The target is a PepSY domain-containing protein from Paenibacillus. The site considered here lies mostly on its strands, where the aromatic residues Y51 and Y63 sit near the charged R36 and E61, and it extends along the C-terminal stretch from S75 to E80.

The target sequence is: MKQPAEEQRQAEADKAMAVGTQYFKEKYGLEVDWTRHEFQPEYVSDYLALYGNVHGKPDQEVYAQVDYKTFEVISTVRPEE

The binder is a nanobody of 121 residues, numbered sequentially along the chain, and it starts as: EVQLVESGGGLVQPGGSLTLSCAASGFTVSTYSMAWYRQAPGKKRELVAGITRSGTRMYADSVKGRFTISRDNAKNSVYLQMNSLRAEDTAVYYCAASDTGSLRPEFIDYWGQGTLVTVSS

The predicted pose of the binder on its target:
Amino acid sequence: MKQPAEEQRQAEADKAMAVGTQYFKEKYGLEVDWTRHEFQPEYVSDYLALYGNVHGKPDQEVYAQVDYKTFEVISTVRPEE
Amino acid sequence: EVQLVESGGGLVQPGGSLTLSCAASGFTVSTYSMAWYRQAPGKKRELVAGITRSGTRMYADSVKGRFTISRDNAKNSVYLQMNSLRAEDTAVYYCAASDTGSLRPEFIDYWGQGTLVTVSS
């Protein structure tokens, strides 16, 4: 059984990934797969780092930073073109 | 021995330009993915720009249109042309190299020493 904090972190990660996926699709027309996420310690920062790739192209990495309290996309990095 | 040596940092006014250089030795830059990261005081380092070994370029939203990454294989070097500089670009800039091709921090094999860029009026 997961502890309550782990359940909250997983829910935050799931929501952040969903937000990031929607953001890339709406803003850039890119379908992305998120393959890793990384929380920062709460005393360090307020964002979740997302790491992924363009769907079907694992060598075309994409990145996002999502505020895990507001779920705002702070920044993205994506391949040019 | 692998080395990445950055140069070109300095003090510049807002709206100004700088070119950062990263000279590599001990490996061939064309066989690695190369990146520029930066770290502002009190923040974690962040990916600014990357160029894969196949030549695909990547930029953070905050620098797109202002910064250009390039690679000169004959000089075994990578560059970051920074135009229209802003105060928020103030940071230590690091050259990074990845043998696996991933530019995620945990997959970076080599980091340079960093070069300071200060944008101040």
């Amino acid at each position: 059984m997961k502890q309550p904090a782990e359940e909250q972190r997983q829910a935050e990660a799931d929501k952040a990934m969903a937000v990031g996926t929607q953001y890339f699709k709406e803003k850039y027309g890119l379908e992305v797969d998120w393959t890793r996420h990384e929380f920062q310690p709460e005393y360090v920062s307020d964002y979740l780092a997302l790491y992924g790739n363009v769907h079907g192209k694992p060598d075309q990495e994409v990145y996002a930073q999502v505020d895990y309290k507001t779920f705002e996309v702070i920044s993205t990095v994506r391949p040019e073109e | 021995e692998v080395q990445l040596v950055e140069s070109g940092g300095g003090l510049v006014q807002p709206g100004g330009s700088l070119t950062l250089s990263c000279a590599a030795s001990g490996f061939t830059v064309s066989t690695y993915s190369m990146a520029w990261y930066r770290q502002a005081p009190g923040k974690k380092r962040e990916l600014v720009a990357g160029i894969t070994r196949s030549g695909t370029r990547m930029y953070a939203d905050s620098v797109k249109g202002r910064f250009t990454i390039s690679r000169d294989n004959a000089k075994n070097s990578v560059y970051l042309q920074m135009n229209s500089l802003r105060a928020e670009d103030t940071a230590v800039y690091y050259c990074a190299a990845s043998d696996t091709g991933s530019l995620r921090p945990e997959f970076i094999d080599y980091w340079g020493q960093g070069t300071l860029v200060t944008v101040s009026s």

All structures and binding effects described here are computed, and none comes from experiment. Each variant is compared with the working design, the best one found up to that point.

The first variant carries M58S in CDR2, where methionine rests against target R78 and P79. It ranks worse and is set aside. No reliable pose emerges for it, so the loss of nonpolar contact is only a possible cause.

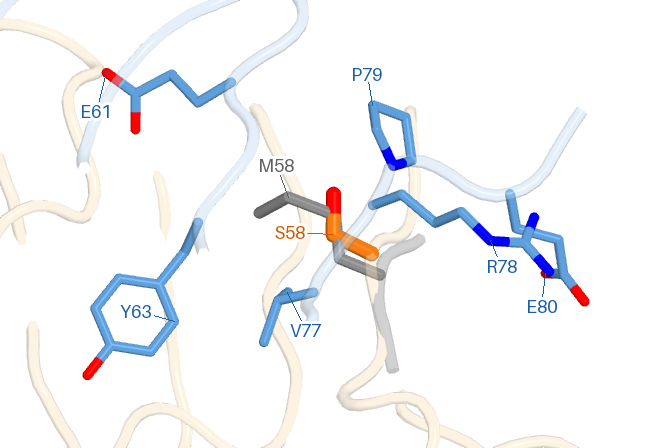
M58S near target V77, R78 and P79, with the old side chain in gray, the new one in orange and target residues in blue. The close-ups each come from a single predicted structure, whose polar contacts are dashed; the text follows the consensus of the predictions, so the two can differ.

In CDR3, E106W replaces a glutamate that lies against target R36 and forms a salt bridge with it. The modelled interface improves greatly, and this becomes the working design. The tryptophan contacts both R36 and Y51 of the target, while binder R104 settles against target E61 and loses a hydrogen bond to T35. A broad indole can cover a guanidinium group and an aromatic neighbour together, which probably outweighs the lost ion pair.

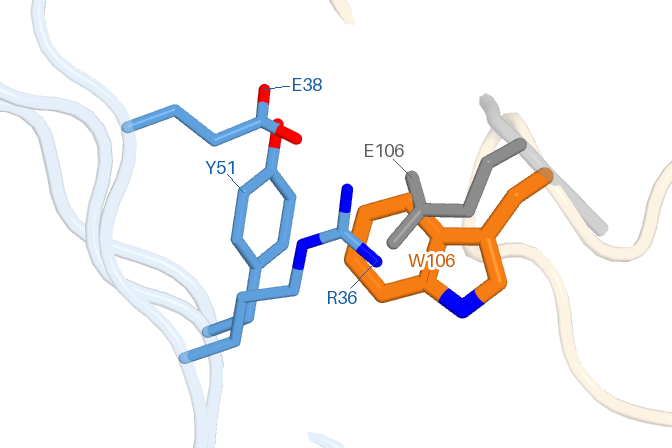
E106W with target R36, E38 and Y51.

L103F alters a CDR3 residue whose backbone hydrogen-bonds to target E61. The replacement is predicted to be strongly deleterious. Phenylalanine only grazes target E61 and Y63, the backbone bond disappears, and framework D61 of the binder loses a hydrogen bond to target T76 and its salt bridge with R78. The bulkier ring may displace the loop.

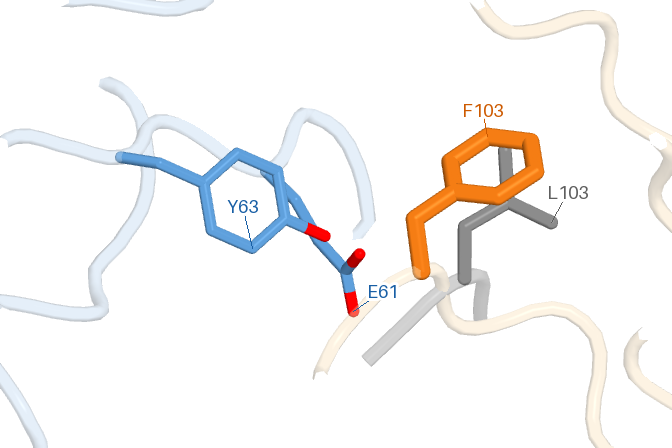
L103F with target E61 and Y63.

Y59S removes a CDR2 ring that leans on target E80. It is predicted to be neutral, and tyrosine stays. Serine hydrogen-bonds to E80 and pairs its backbone with target R78, but binder D61 gives up several contacts with target T76, so gains and losses may cancel.

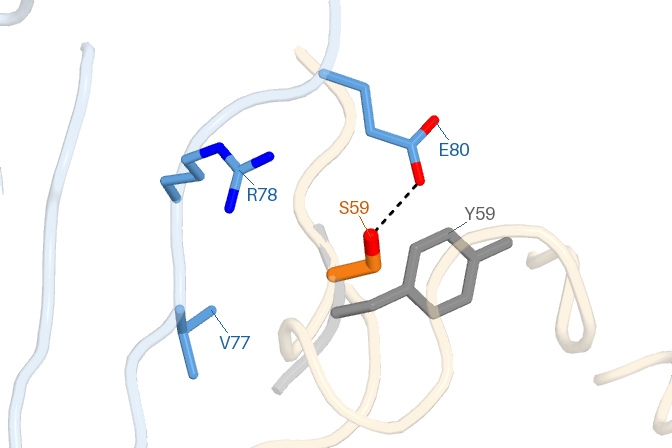
Y59S with target V77, R78 and E80.

S102I exchanges a CDR3 serine, hydrogen-bonded to target E61, for a branched hydrocarbon. This variant ranks far worse and cannot be placed with confidence. Isoleucine has no hydroxyl to offer the carboxylate, which is a likely reason.

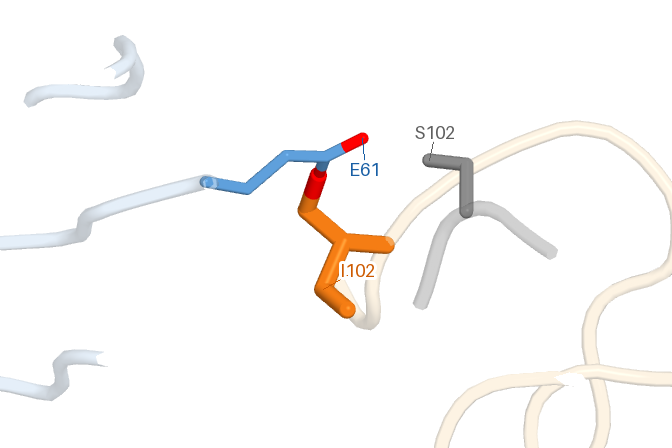
S102I beside target E61.

W106Y puts a smaller aromatic in place of the tryptophan covering target R36 and Y51. The result is expected to be a much weaker binder. No dependable pose is found, but aromatic character alone appears insufficient here.

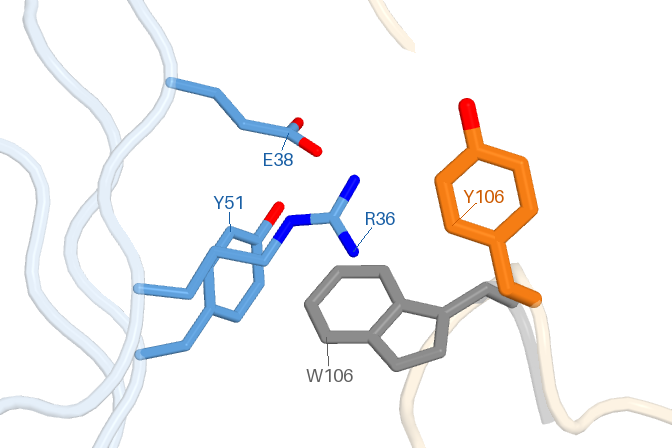
W106Y, laid onto the earlier design's pose, with target R36, E38 and Y51.

With S102N, an amide replaces the hydroxyl that bonds to target E61. The modelled interface deteriorates sharply, leaving the pose uncertain. Since asparagine can also donate hydrogen bonds, the small size or exact reach of serine seems to matter as well as its polarity.

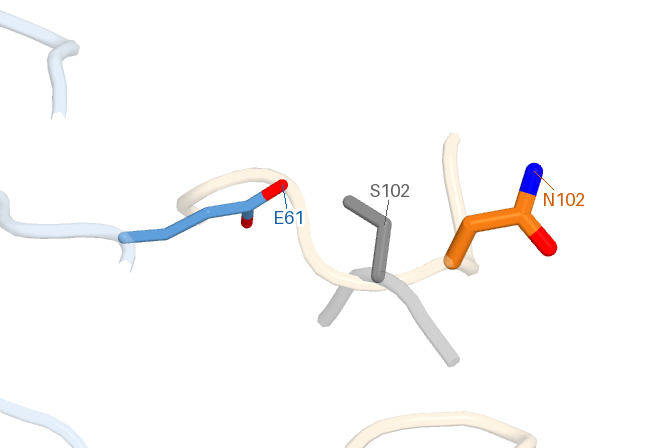
S102N beside target E61.

R104L changes a CDR3 arginine that forms a salt bridge with target E61, hydrogen-bonds to the backbone of G52 and contacts Y63. It is predicted to be highly damaging, and no trustworthy pose remains. Leucine supplies neither the charge nor the side-chain donors that presumably anchor this loop.

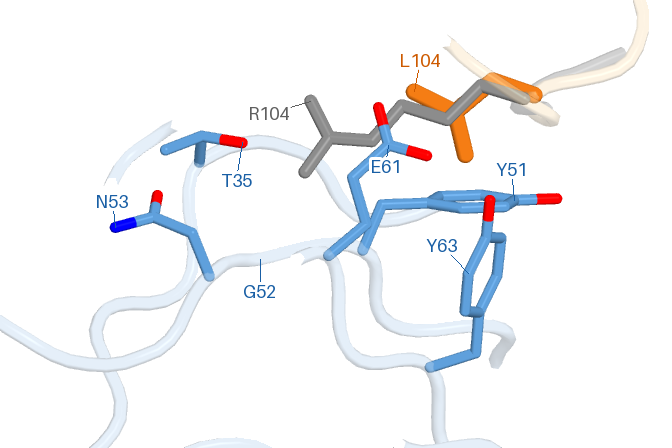
R104L, laid onto the earlier design's pose, with target Y51, G52, E61 and Y63.

In CDR2, R57K affects a residue paired backbone to backbone with target E80. The variant ranks about the same and is not kept. Lysine makes the same bond, as expected of an interaction that needs no side chain.

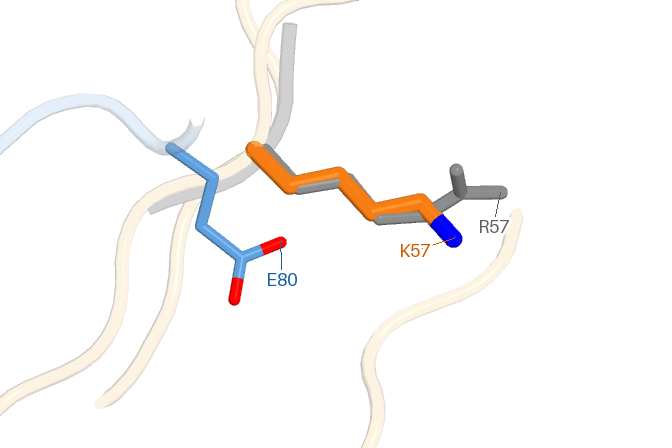
R57K beside target E80.

W106T places a small polar residue where the indole meets target R36 and Y51. It ranks far worse, with no well-defined pose. Threonine is probably too short to span those two residues.

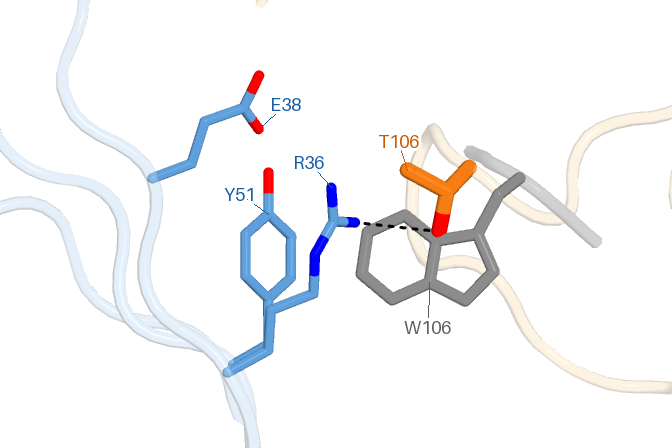
W106T with target R36, E38 and Y51.

G101D adds a side chain at a CDR3 position with no steady target contact. The replacement is predicted to be beneficial and joins the working design. The aspartate lies near target D59, a like charge, so its own contacts do not explain the gain. Elsewhere, binder M58 meets target E61 and Y63 and binder Y59 pairs with the backbone of target R78, while binder D61 loses contacts with T76. Replacing a flexible glycine may restrain the loop.

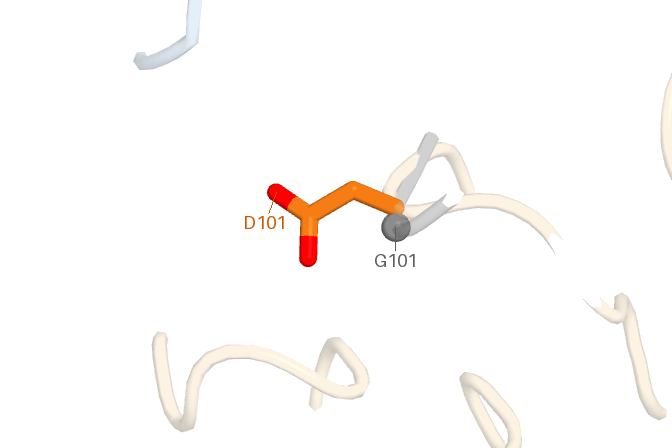
G101D, with no target residue close enough to be drawn.

S102V introduces valine at the serine that hydrogen-bonds to target E61. A much weaker binder is expected, and its placement is unresolved. Even a modest branched side chain seems a poor substitute for the hydroxyl.

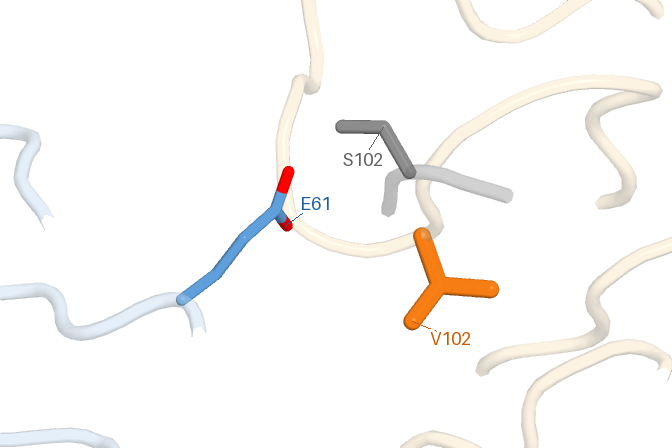
S102V, laid onto the earlier design's pose, beside target E61.

R57L removes the charge from the residue whose backbone pairs with target E80. It is predicted to be tolerated, without a gain, so arginine remains. The backbone bond survives, which may explain the tolerance. Framework K43 and K44 gain contacts with target Y47 and Y51, respectively, while binder Y59 and K64 lose contacts with target R78.

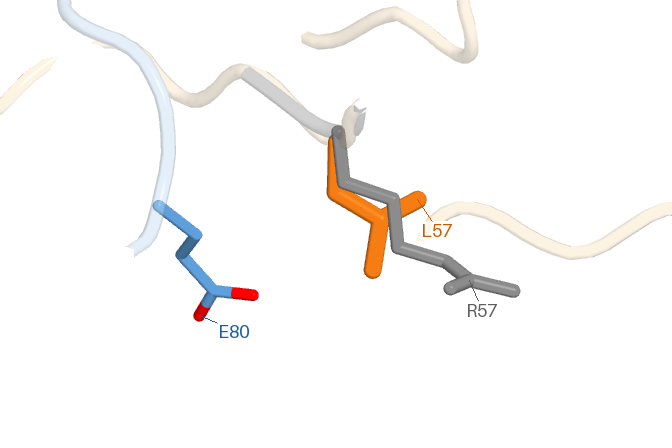
R57L beside target E80.

R57K returns, now alongside binder D101, at the same backbone link to target E80. The ranking is again essentially unchanged. So are the contacts, supporting a role played mainly by the backbone.

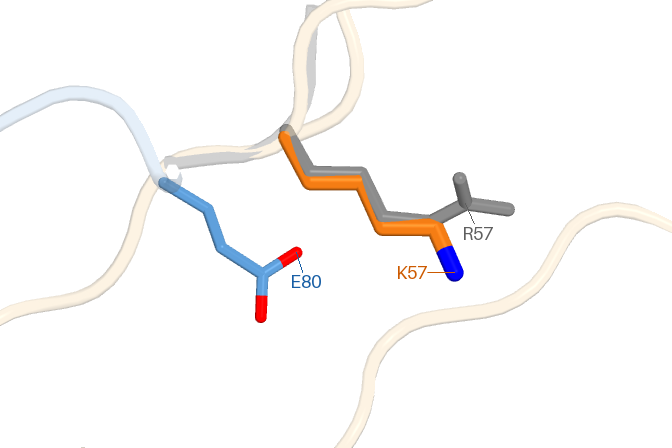
R57K in the design carrying D101, beside target E80.

T56I replaces a CDR2 threonine that only brushes target Q60 and P79. The modelled interface improves, and the replacement is carried forward. Isoleucine sits against target D59 and P79, and binder R57 gains contact with E80. The larger nonpolar side chain probably fits the proline ring more fully.

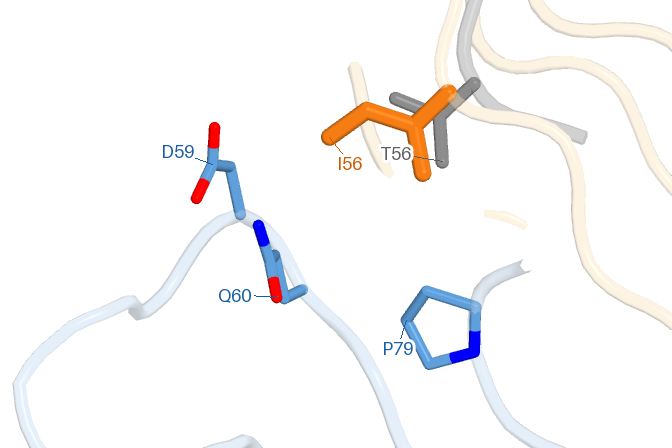
T56I with target D59, Q60 and P79.

Y59F deletes the hydroxyl of a tyrosine that touches target E80 and shares a backbone bond with R78. The effect is predicted to be neutral, and the working design stands. Both interactions persist, suggesting that the hydroxyl contributes little.

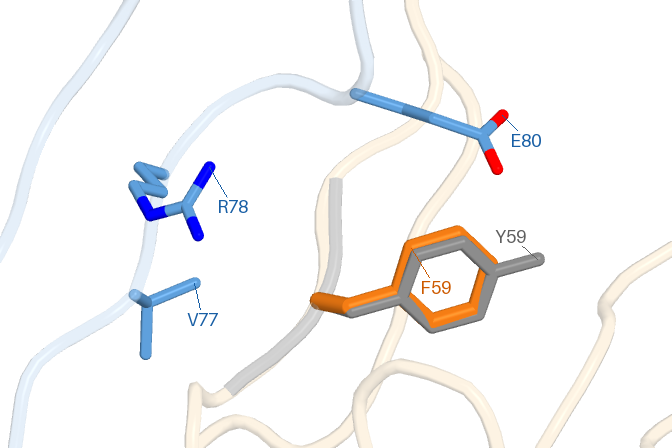
Y59F with target V77, R78 and E80.

R104I replaces the arginine that lies against target Y51, E61 and Y63, with its salt bridge to E61 and its hydrogen bond to the G52 backbone. This variant ranks far worse. Isoleucine still touches both tyrosines, but the polar bonds vanish and binder W106 loses contact with target R36. Nonpolar contact apparently cannot compensate.

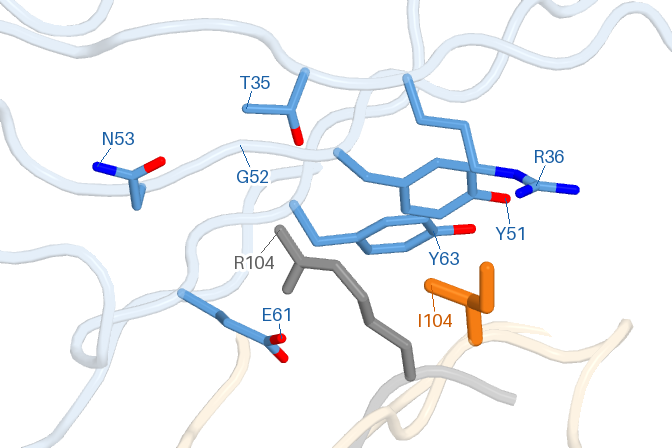
R104I with target R36, Y51, G52, E61 and Y63.

M58S is next made in the design carrying W106, D101 and I56, where the methionine rests on target V77. Here it is predicted to be advantageous and is retained. Serine makes only glancing contact with target E61 and V77 to E80. Binder D61 regains contacts with target T76 and adds S75, though its salt bridge with R78 is lost, as are contacts of binder L47 and R104 with target Y63. A smaller residue may let the binder settle differently, and the contrast with the first variant shows that the effect depends on the surrounding sequence.

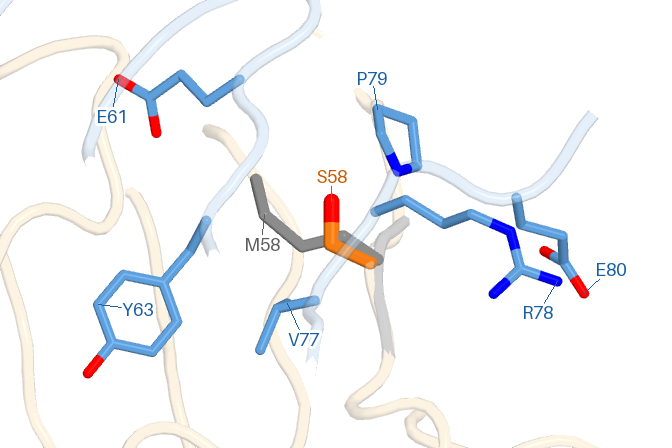
M58S with target E61, Y63 and V77 to E80.

In this new background, R104I removes an arginine that contacts target Y51, forms a salt bridge with E61 and hydrogen-bonds to the backbones of G52 and V62. The modelled interface deteriorates severely, and no pose can be assigned with confidence. Loss of that polar network is again the likely cause.

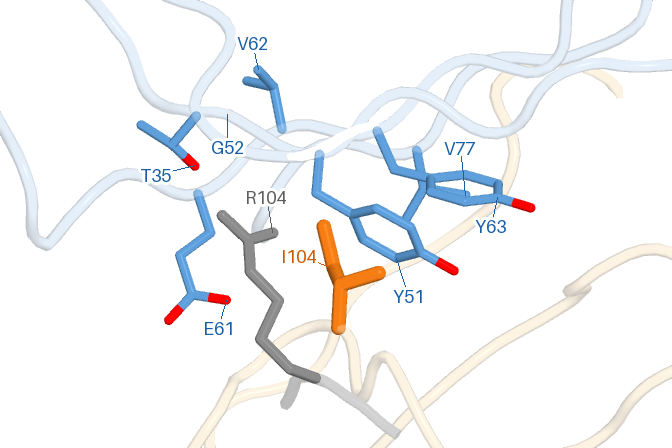
R104I in the design carrying S58, with target Y51, G52, E61 and V62.

The best design overall combines T56I, M58S, G101D and E106W. It ranks far better than the start, and its interface is predicted with confidence.

Its sequence is: EVQLVESGGGLVQPGGSLTLSCAASGFTVSTYSMAWYRQAPGKKRELVAGITRSGIRSYADSVKGRFTISRDNAKNSVYLQMNSLRAEDTAVYYCAASDTDSLRPWFIDYWGQGTLVTVSS

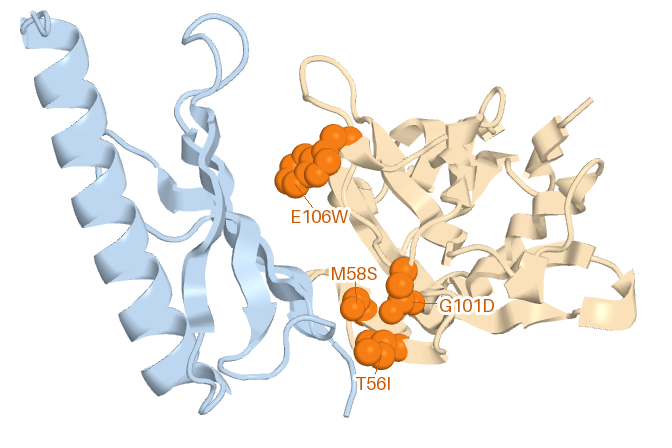
The final complex, with the target in pale blue, the binder in pale orange and side chains that differ from the start as orange spheres.

Against this target, the predictions favor a CDR3 that combines precise polar bonding with one large aromatic surface. Target E61 is held by the hydroxyl of binder S102, the backbone of L103 and the charge of R104, which also bonds to the target backbone. At binder position 106, tryptophan covers target R36 and Y51 and ranks far above glutamate, tyrosine or threonine. The replacements to avoid are those smaller residues at 106, larger ones at 102, phenylalanine at 103 and aliphatic ones at 104.

The other part of the interface rests on backbone bonds from binder positions 57, 59 and 61 to target E80, R78 and T76, and the side chains tried at 57 and 59 make little predicted difference. The predictions also favor nonpolar isoleucine at binder position 56, against target P79, and aspartate over glycine at 101, for reasons the contacts leave open. Serine at 58 is favored in the design carrying the other three replacements, but disfavored on its own.